Minibinder design against MAX dimerization protein MLX

Vertebrate MLX target sequence: ISSSRMLGVISQIRIDLASCFIFQKGYDDLQVIVPTCLQQQETAVGTQKMSKATILQKTIDYIQFLHKEKKRQEEELSILRKDVMALQIMKDNYEQIVRAHQNAPQEDQDQVSDELQFSIFQSMMDVLFQSFVTSVSVSSFQELSACVFSWLEEHCKPQDISPNENTNSIY

Starting binder sequence: MSEEEKKILREKVLKNLSSIKKLVEPMSKEEAEKFIKEITSSPEGKKTIFKKVMIGALEFAMKIMPGHKEYLELKKKWVKLL

Co-folded model of the target and the binder:
């Protein structure tokens, strides 16, 4: 009985020592991988060794930092993609305005009637925009085009989008 | 509207939206869906899409109706406001 218990104790000590060496290897690896552990080793003059708790804490902090940095990079990428799209849309608008217009008719001088027409046009566009904003929320280009055409058929006729289109022509 | 006029309207509007389609074409399906969802949810994206849609609709109106000069001038002023 006593010898059998002694062998069990010795076997448990051997298992504990093997576990200790495995964990020590893990901590050594973390110190090489985690920059703040490496930096602290370089600035800690003398023989003072980092505790295992300190190594783990610095590892946790580093993982949290990496998650924060990944999120920041993803946000920056999203912003840059939006900027590229906005610039491409603005470029295409400019090119379309310049190219698609036939000979611009001789422009009449600014008249009170012209300012009134623009004010009416602007008001119509503002109303249409508010309707558009509430109608569009989609996740694919195919859904976007379908939503746009459905909105156009419901809210936009040639007369509605042109104040000079003789909106009274149906009298 | 006649079916032919509806076809022309769709063609004009789709032409103005094609820049968005070209932007998402090289993206993966999930990246494209995220991008479209973001631009249709943001105020700036909604303004940009609306501008492109209405430029197409105004070009349609100019094609089928008289008053080309007045539409051009209104379009120029309106584009600058957005």
């Amino acid at each position: 009985i006593s010898s059998s218990r002694m062998l069990g104790v010795i076997s448990q000590i051997r298992i504990d020592l093997a576990s200790c060496f495995i964990f020590q290897k893990g901590y050594d690896d973390l110190q090489v991988i985690v920059p703040t552990c490496l930096q602290q080793q370089e600035t800690a003059v003398g023989t003072q060794k980092m505790s295992k708790a300190t190594i783990l804490q610095k590892t946790i902090d580093y993982i949290q930092f990496l998650h924060k940095e990944k999120k920041r990079q993803e946000e920056e990428l999203s912003i840059l993609r939006k900027d590229v799209m906005a610039l491409q849309i603005m470029k295409d608008n400019y090119e379309q305005i310049v190219r698609a217009h036939q000979n611009a008719p001789q422009e009449d001088q600014d008249q009170v009637s012209d300012e009134l027409q623009f004010s009416i046009f602007q008001s119509m566009m503002d109303v249409l925009f508010q309707s558009f904003v509430t109608s569009v929320s989609v996740s694919s280009f195919q859904e976007l085009s379908a939503c746009v055409f459905s909105w156009l058929e419901e809210h936009c006729k040639p007369q509605d989008i042109s104040p000079n289109e003789n909106t009274n022509s149906i009298y | 509207m006649s079916e032919e006029e509806k076809k022309i309207l769709r063609e004009k509007v789709l032409k103005n939206l094609s820049s968005i389609k070209k932007l998402v074409e090289p993206m993966s399906k999930e990246e494209a869906e995220k991008f479209i969802k973001e631009i249709t949810s943001s105020p700036e994206g909604k303004k940009t899409i609306f501008k492109k849609v209405m430029i197409g609709a105004l070009e349609f109106a100019m094609k089928i109706m008289p008053g080309h000069k007045e539409y051009l001038e209104l379009k120029k002023k309106w584009v600058k406001l957005l």

All structures and effects on binding described here were computed, and none has been tested by experiment.

The first step mutated the starting binder with Thr40Tyr in helix 2 and Met65Tyr in the loop after helix 3. The pair came out far behind in the prediction. Tyr40 still lay against target Val136 and Val138, but its hydrogen bond went to the backbone of Val136 instead of Val138. Tyr65 only grazed target Pro158, where methionine had packed, and binder Lys46 lost a hydrogen bond to the target backbone. Either ring may have been an awkward fit. The starting design remained the current lead.

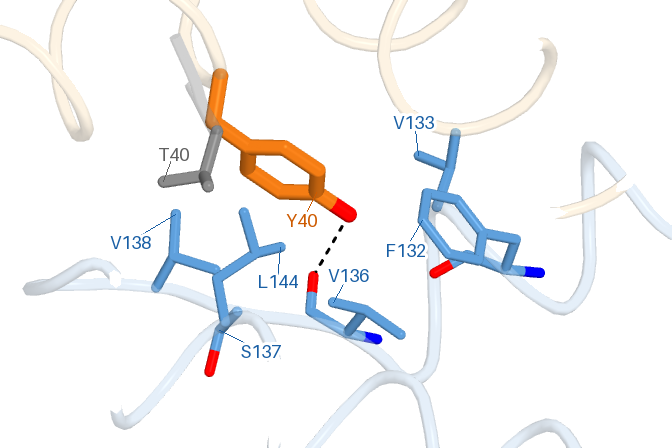
Thr40Tyr beside target Val136 and Val138, with the old side chain in gray, the new one in orange and target residues in blue. Throughout, dashed lines are the polar contacts of just the one model drawn; the text follows the consensus of the predictions, so the two can differ.

Leu17Glu, in helix 1, was expected to reduce affinity sharply. Leucine had packed against target Phe141, and the mutant could not be placed on the target with confidence. Putting a carboxylate against an aromatic ring probably sacrificed hydrophobic contact while stripping water from a charge.

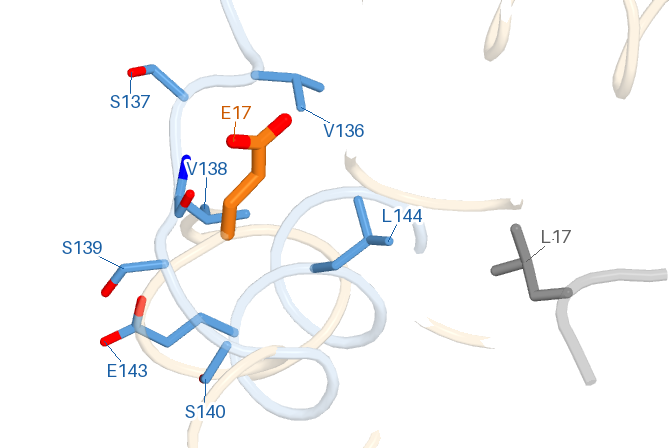
Leu17Glu overlaid on the earlier pose, near target Val138, Ser140 and Leu144.

Ile20Glu in helix 1 and Tyr71Trp in helix 4 were together predicted to destabilize the complex severely. Ile20 had also leaned on target Phe141, while Tyr71 had hydrogen-bonded to target Ser162. No reliable pose emerged. Another charge at Phe141 was a plausible cause, though the loss of the tyrosine hydroxyl could have contributed.

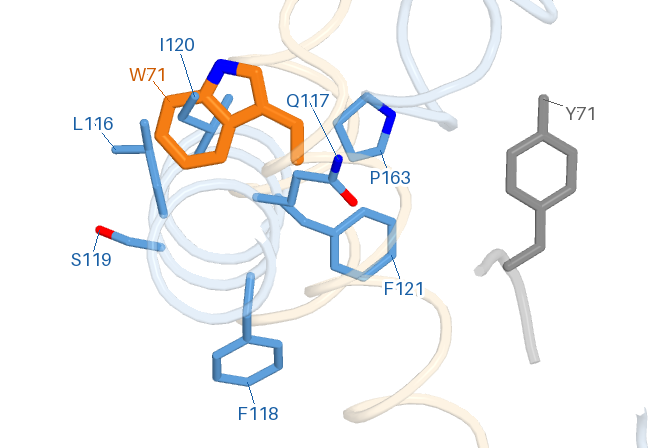
Tyr71Trp overlaid on the earlier pose, near target Phe118, Phe121 and Pro163.

The next step combined His68Ala, in the loop before helix 4, with Trp78Phe in that helix, and was computed to be strongly unfavorable. Neither residue at position 68 touched the target consistently. Trp78 had spanned target Phe121 and Met125, whereas the smaller phenylalanine reached only Phe121, and binder Leu74 lost target Phe118. This suggested a need for the larger ring, without excluding an indirect effect of the alanine.

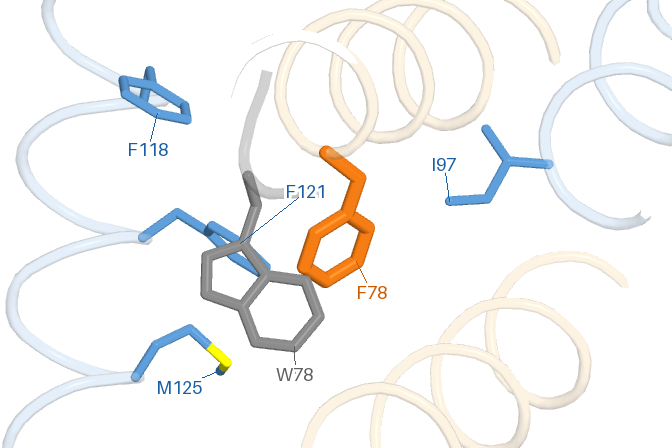
Trp78Phe with target Phe118, Phe121 and Met125.

Lys75Met and Lys80Leu, both in helix 4, came out ahead in the prediction and were carried forward in the current lead. The binder shifted on the target. Lys75 had rested on target His101, while Met75 packed on Phe121. Position 80, previously without a lasting contact, now met target Gln96 and Ile97. Uncharged, greasy side chains probably suited these surfaces better, although binder Leu58 and Leu74 both lost Phe121 in the rearrangement.

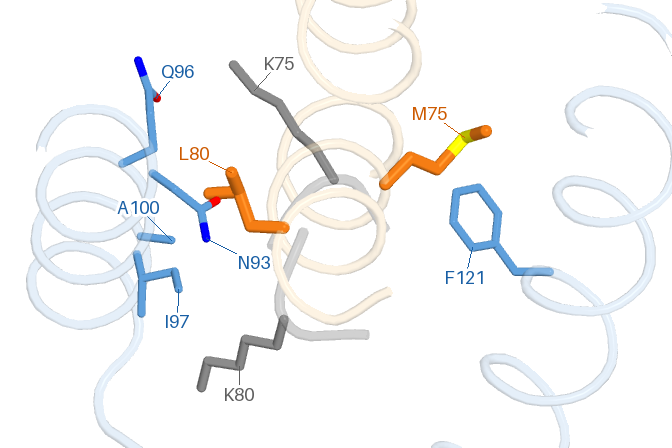
Lys75Met and Lys80Leu near target Gln96, Ile97 and Phe121, with the old binder overlaid on the new pose.

Ser19Asp in helix 1 with Val53Ala in helix 3 was expected to enhance affinity, and both joined the current lead. Position 19 stayed peripheral, brushing target Ile89 and Asn93 instead of Asp92. Valine had touched target Phe132, Val148 and Leu152, and alanine kept only Leu152. Along helix 1, binder Lys6 and Leu9 gained target Phe149, Val13 lost it, and Lys6 took over from Arg10 in the salt bridge to target Glu153. A smaller residue at 53 may have let the helices settle differently, but neither mutation was tried alone.

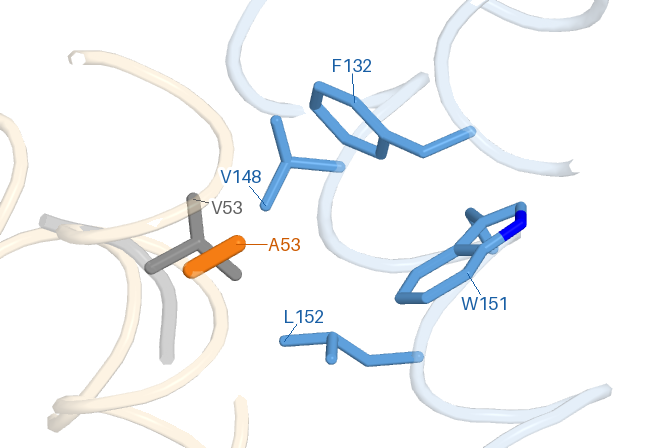
Val53Ala with target Phe132, Val148 and Leu152.

Ala53Val, a reversion in helix 3, was then paired with Trp78Lys in helix 4. The combination was expected to hurt considerably. Val53 recovered its old contacts, while binder Lys6 lost its salt bridge and Leu9 left target Phe149. Lys78 still reached target Phe118 and Phe121 but, unlike tryptophan, missed Gln117. Since valine had been accommodated earlier, a flexible, charged chain replacing a broad ring seemed the likelier main cost, with the reversion possibly adding to it.

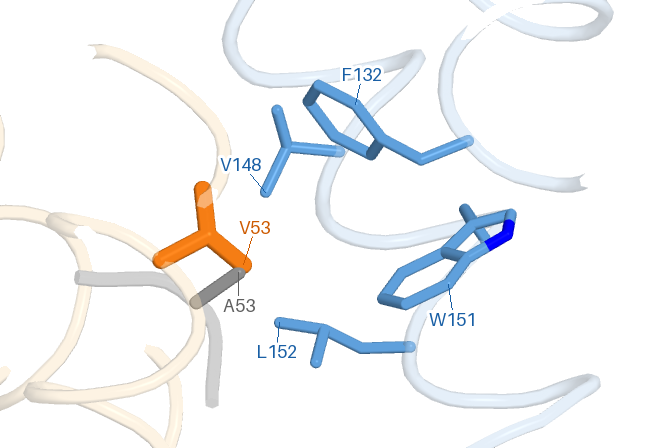
Ala53Val with target Phe132, Val148 and Leu152.

Arg10Glu in helix 1 and Leu72Val in helix 4 left predicted affinity essentially unchanged and were not kept. Glu10 lay against target Phe149 as arginine had, and Val72 gave up only a glancing contact with target Ile161. The charge reversal may have been tolerated because Arg10 no longer supplied the salt bridge to target Glu153.

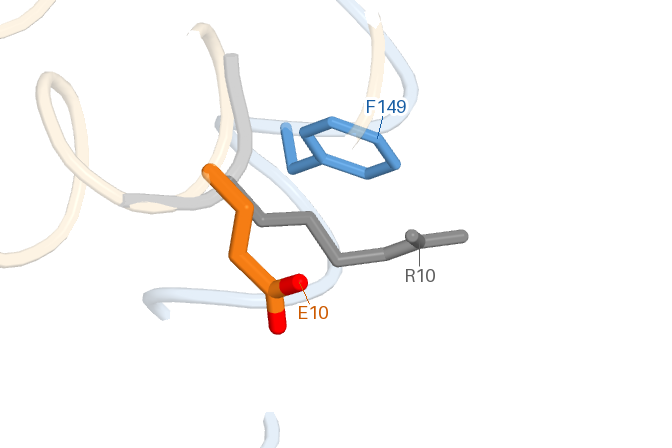
Arg10Glu beside target Phe149.

With Leu23Ile, in helix 1, the design came out about level in the prediction, so leucine stayed. Leu23 had packed on target Met85 and Ile89, but isoleucine made no persistent contact. Binder Met27, Glu31 and Phe35 also lost contacts with the same target helix, which suggested that this edge of the interface contributed little.

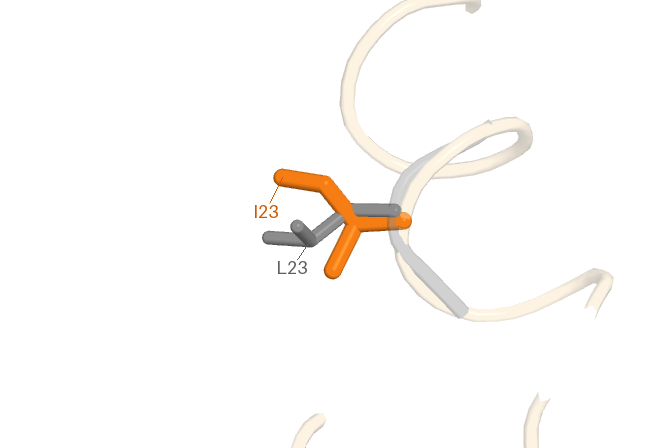
Leu23Ile with the old binder overlaid on the new pose and no target residue close enough to be drawn.

Lys47Tyr, in helix 3, was computed to be roughly neutral and was set aside. Both side chains packed on target Phe129. The hydrocarbon part of lysine apparently served this contact about as well as a ring did.

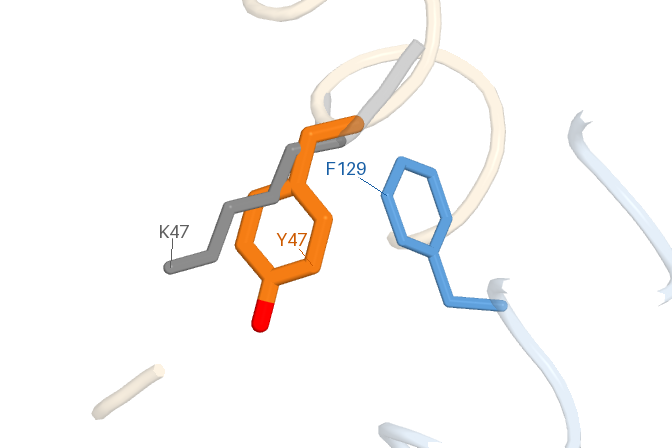
Lys47Tyr beside target Phe129.

Leu58Phe, also in helix 3, was predicted to stabilize the complex and became part of the current lead. Leucine had touched only target Ile161, whereas phenylalanine reached both Ile161 and Phe121. The larger ring probably filled space between these hydrophobic residues. Binder Met54 also gained target Leu128, while a few contacts were lost along the edge around binder Leu23.

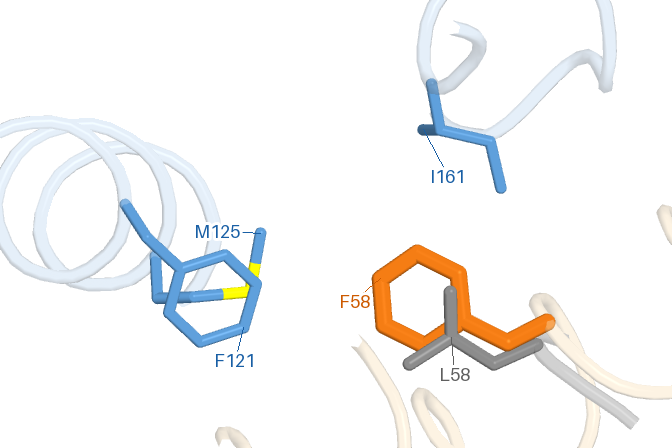
Leu58Phe with target Phe121, Met125 and Ile161.

Phe50Trp in helix 3 and Leu82His at the binder's C-terminus were computed to be unfavorable together. Trp50 retained the phenylalanine's partners, target Met125, Leu128, Phe129, Phe132 and Trp151. His82 held none of the leucine's contacts with target Phe121, Gln122 and Met125. The pose moved, and binder Trp78 picked up Gln122 and Met125. Losing the terminal hydrophobic contact was a likely cost, though the bulkier tryptophan may also have displaced helix 3.

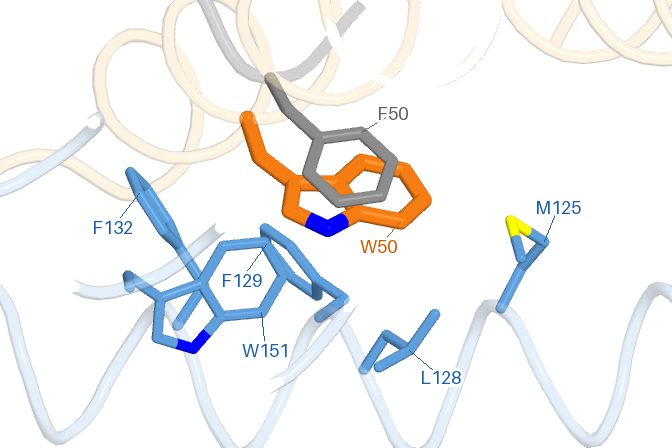
Phe50Trp among target Met125, Leu128, Phe129, Phe132 and Trp151.

Ile49Phe in helix 3 and Lys77Leu in helix 4 fell far behind the current lead in the prediction. Ile49 had fitted against target Phe132 and Leu144, while Lys77 had no regular partner by this stage. The mutant's placement was too uncertain to read contacts from. Crowding by the ring at 49 was a reasonable guess, but the two effects could not be separated.

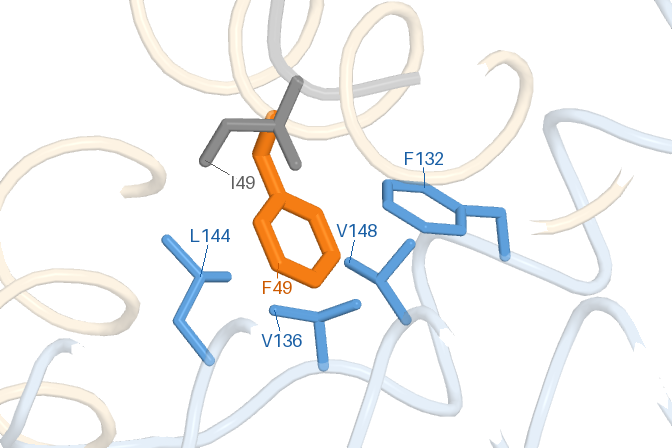
Ile49Phe overlaid on the earlier pose, near target Phe132, Leu144 and Val148.

A large loss of affinity was expected from Glu33Leu in helix 2 combined with Leu82Ala at the C-terminus. Glu33 had only skimmed target Ser139, whereas Leu82 had covered target Phe121, Gln122 and Met125. The model gave no dependable arrangement of the complex. Alanine was probably too short to cover that patch, in keeping with the histidine variant, although both replacements came with a second mutation.

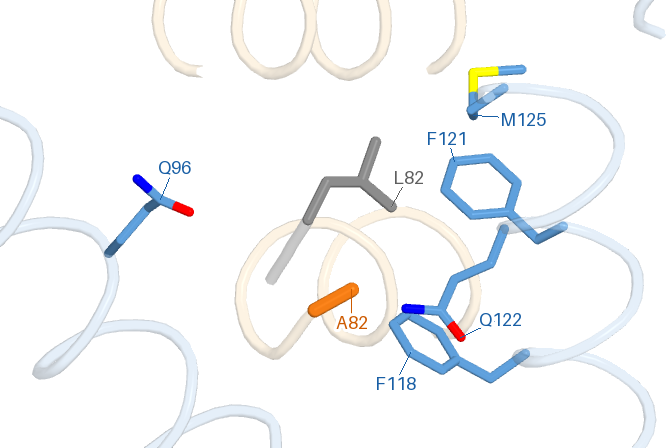
Leu82Ala overlaid on the earlier pose, near target Phe121, Gln122 and Met125.

Leu72Tyr and Leu80Met, both in helix 4, were expected neither to help nor to hurt appreciably, and the current lead was retained. Tyr72 packed on target Ile161 and Met80 on target Gln96, where the leucines had made only light contact. Binder Ala61 lost target Pro158. Fuller contact at these margins brought no evident net gain.

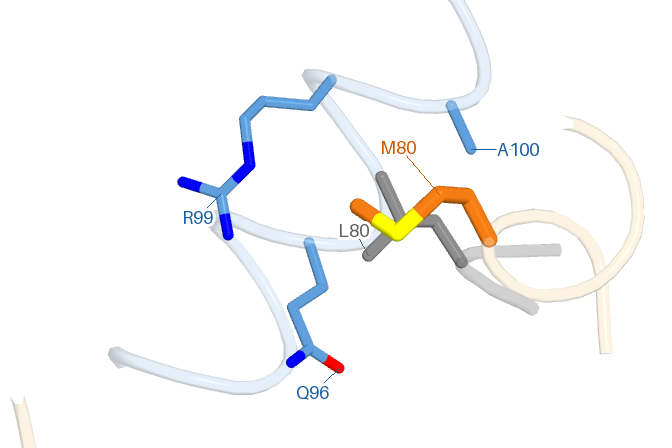
Leu80Met beside target Gln96, Arg99 and Ala100.

Ala53Gln, in helix 3, was predicted to destabilize the complex greatly. Alanine had sat against target Leu152, and the glutamine mutant had no trustworthy pose. Both alanine and valine had fitted here, so the site probably lacked room for a longer chain, hydrogen-bond partners for an amide, or both.

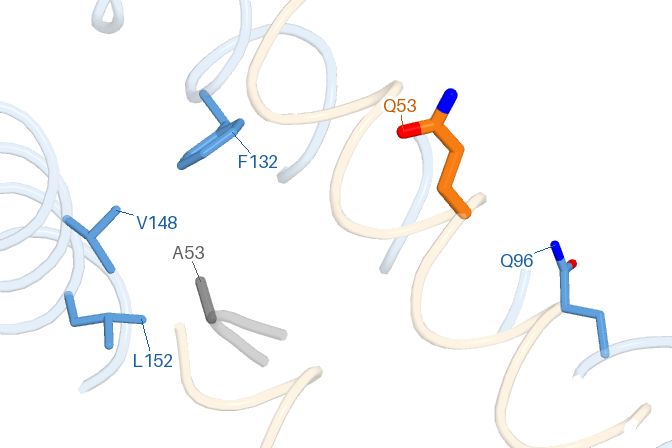
Ala53Gln overlaid on the earlier pose, near target Phe132, Val148 and Leu152.

Thr40Met in helix 2 with Phe50Val in helix 3 was expected to hurt badly. Thr40 had packed on target Val136 and Val138, and Phe50 had occupied the hydrophobic cluster around target Phe129, Phe132 and Trp151. No convincing pose was found. Valine would probably have left much of that cluster uncovered, and methionine may have been too long for the site beside the target loop.

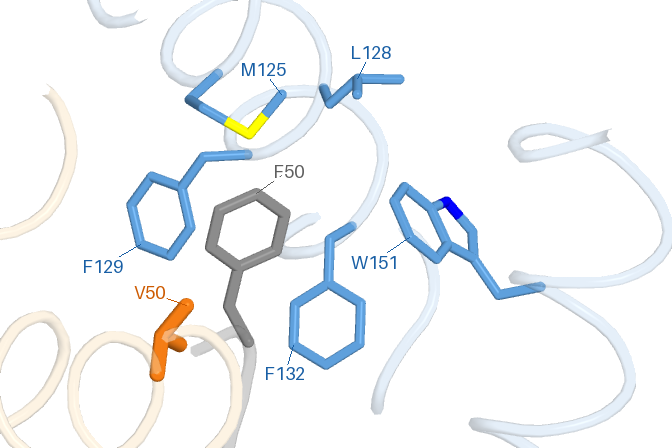
Phe50Val overlaid on the earlier pose, among target Met125, Leu128, Phe129, Phe132 and Trp151.

The best design overall was the one reached with Leu58Phe, which also carried Ser19Asp, Val53Ala, Lys75Met and Lys80Leu. It came out far ahead of the starting binder in the prediction, with a confidently modeled interface.

Final binder sequence: MSEEEKKILREKVLKNLSDIKKLVEPMSKEEAEKFIKEITSSPEGKKTIFKKAMIGAFEFAMKIMPGHKEYLELMKKWVLLL

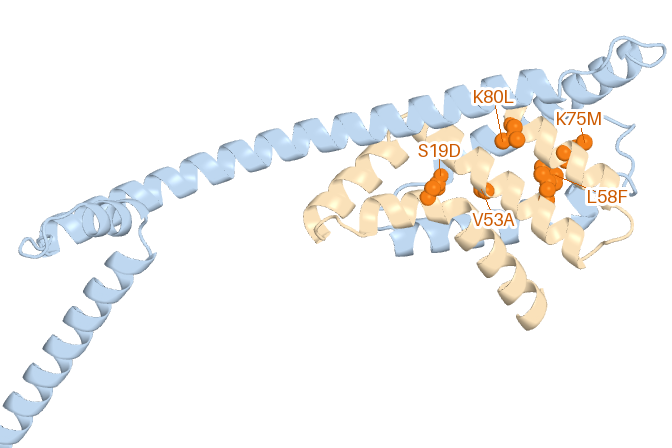
The whole final complex, with the target in pale blue, the binder in pale orange and side chains that differ from the start as orange spheres.

The predictions favored a binder that covered the hydrophobic faces of MLX with side chains of well-matched size. In binder helix 3, that meant Phe50 in the cluster from target Met125 to Phe132 and Trp151, Ile49 against Phe132 and Leu144, a small nonpolar residue at 53 facing Leu152, and an aromatic ring at 58 between Phe121 and Ile161. Binder Met75, Trp78 and Leu82 surrounded target Phe121, while Leu17 and Ile20 covered target Phe141. Binder Lys6 paired with target Glu153, and compact Thr40 lay against target Val136 and Val138. Single mutations supported the preferences at 17, 53 and 58; the rest were inferred from paired changes or contacts alone.

The predictions argued against charge facing target Phe141, a long polar residue at binder position 53 and, less certainly, smaller or more polar replacements for Trp78 and Leu82, resizing Phe50, or added bulk at 40 and 49. The substitutions tried at binder positions 10, 23, 47 and 72 made little computed difference. Binder Asp19 ended up near the like charge of target Asp92, so its presence in the best design did not establish a preference for an acid there.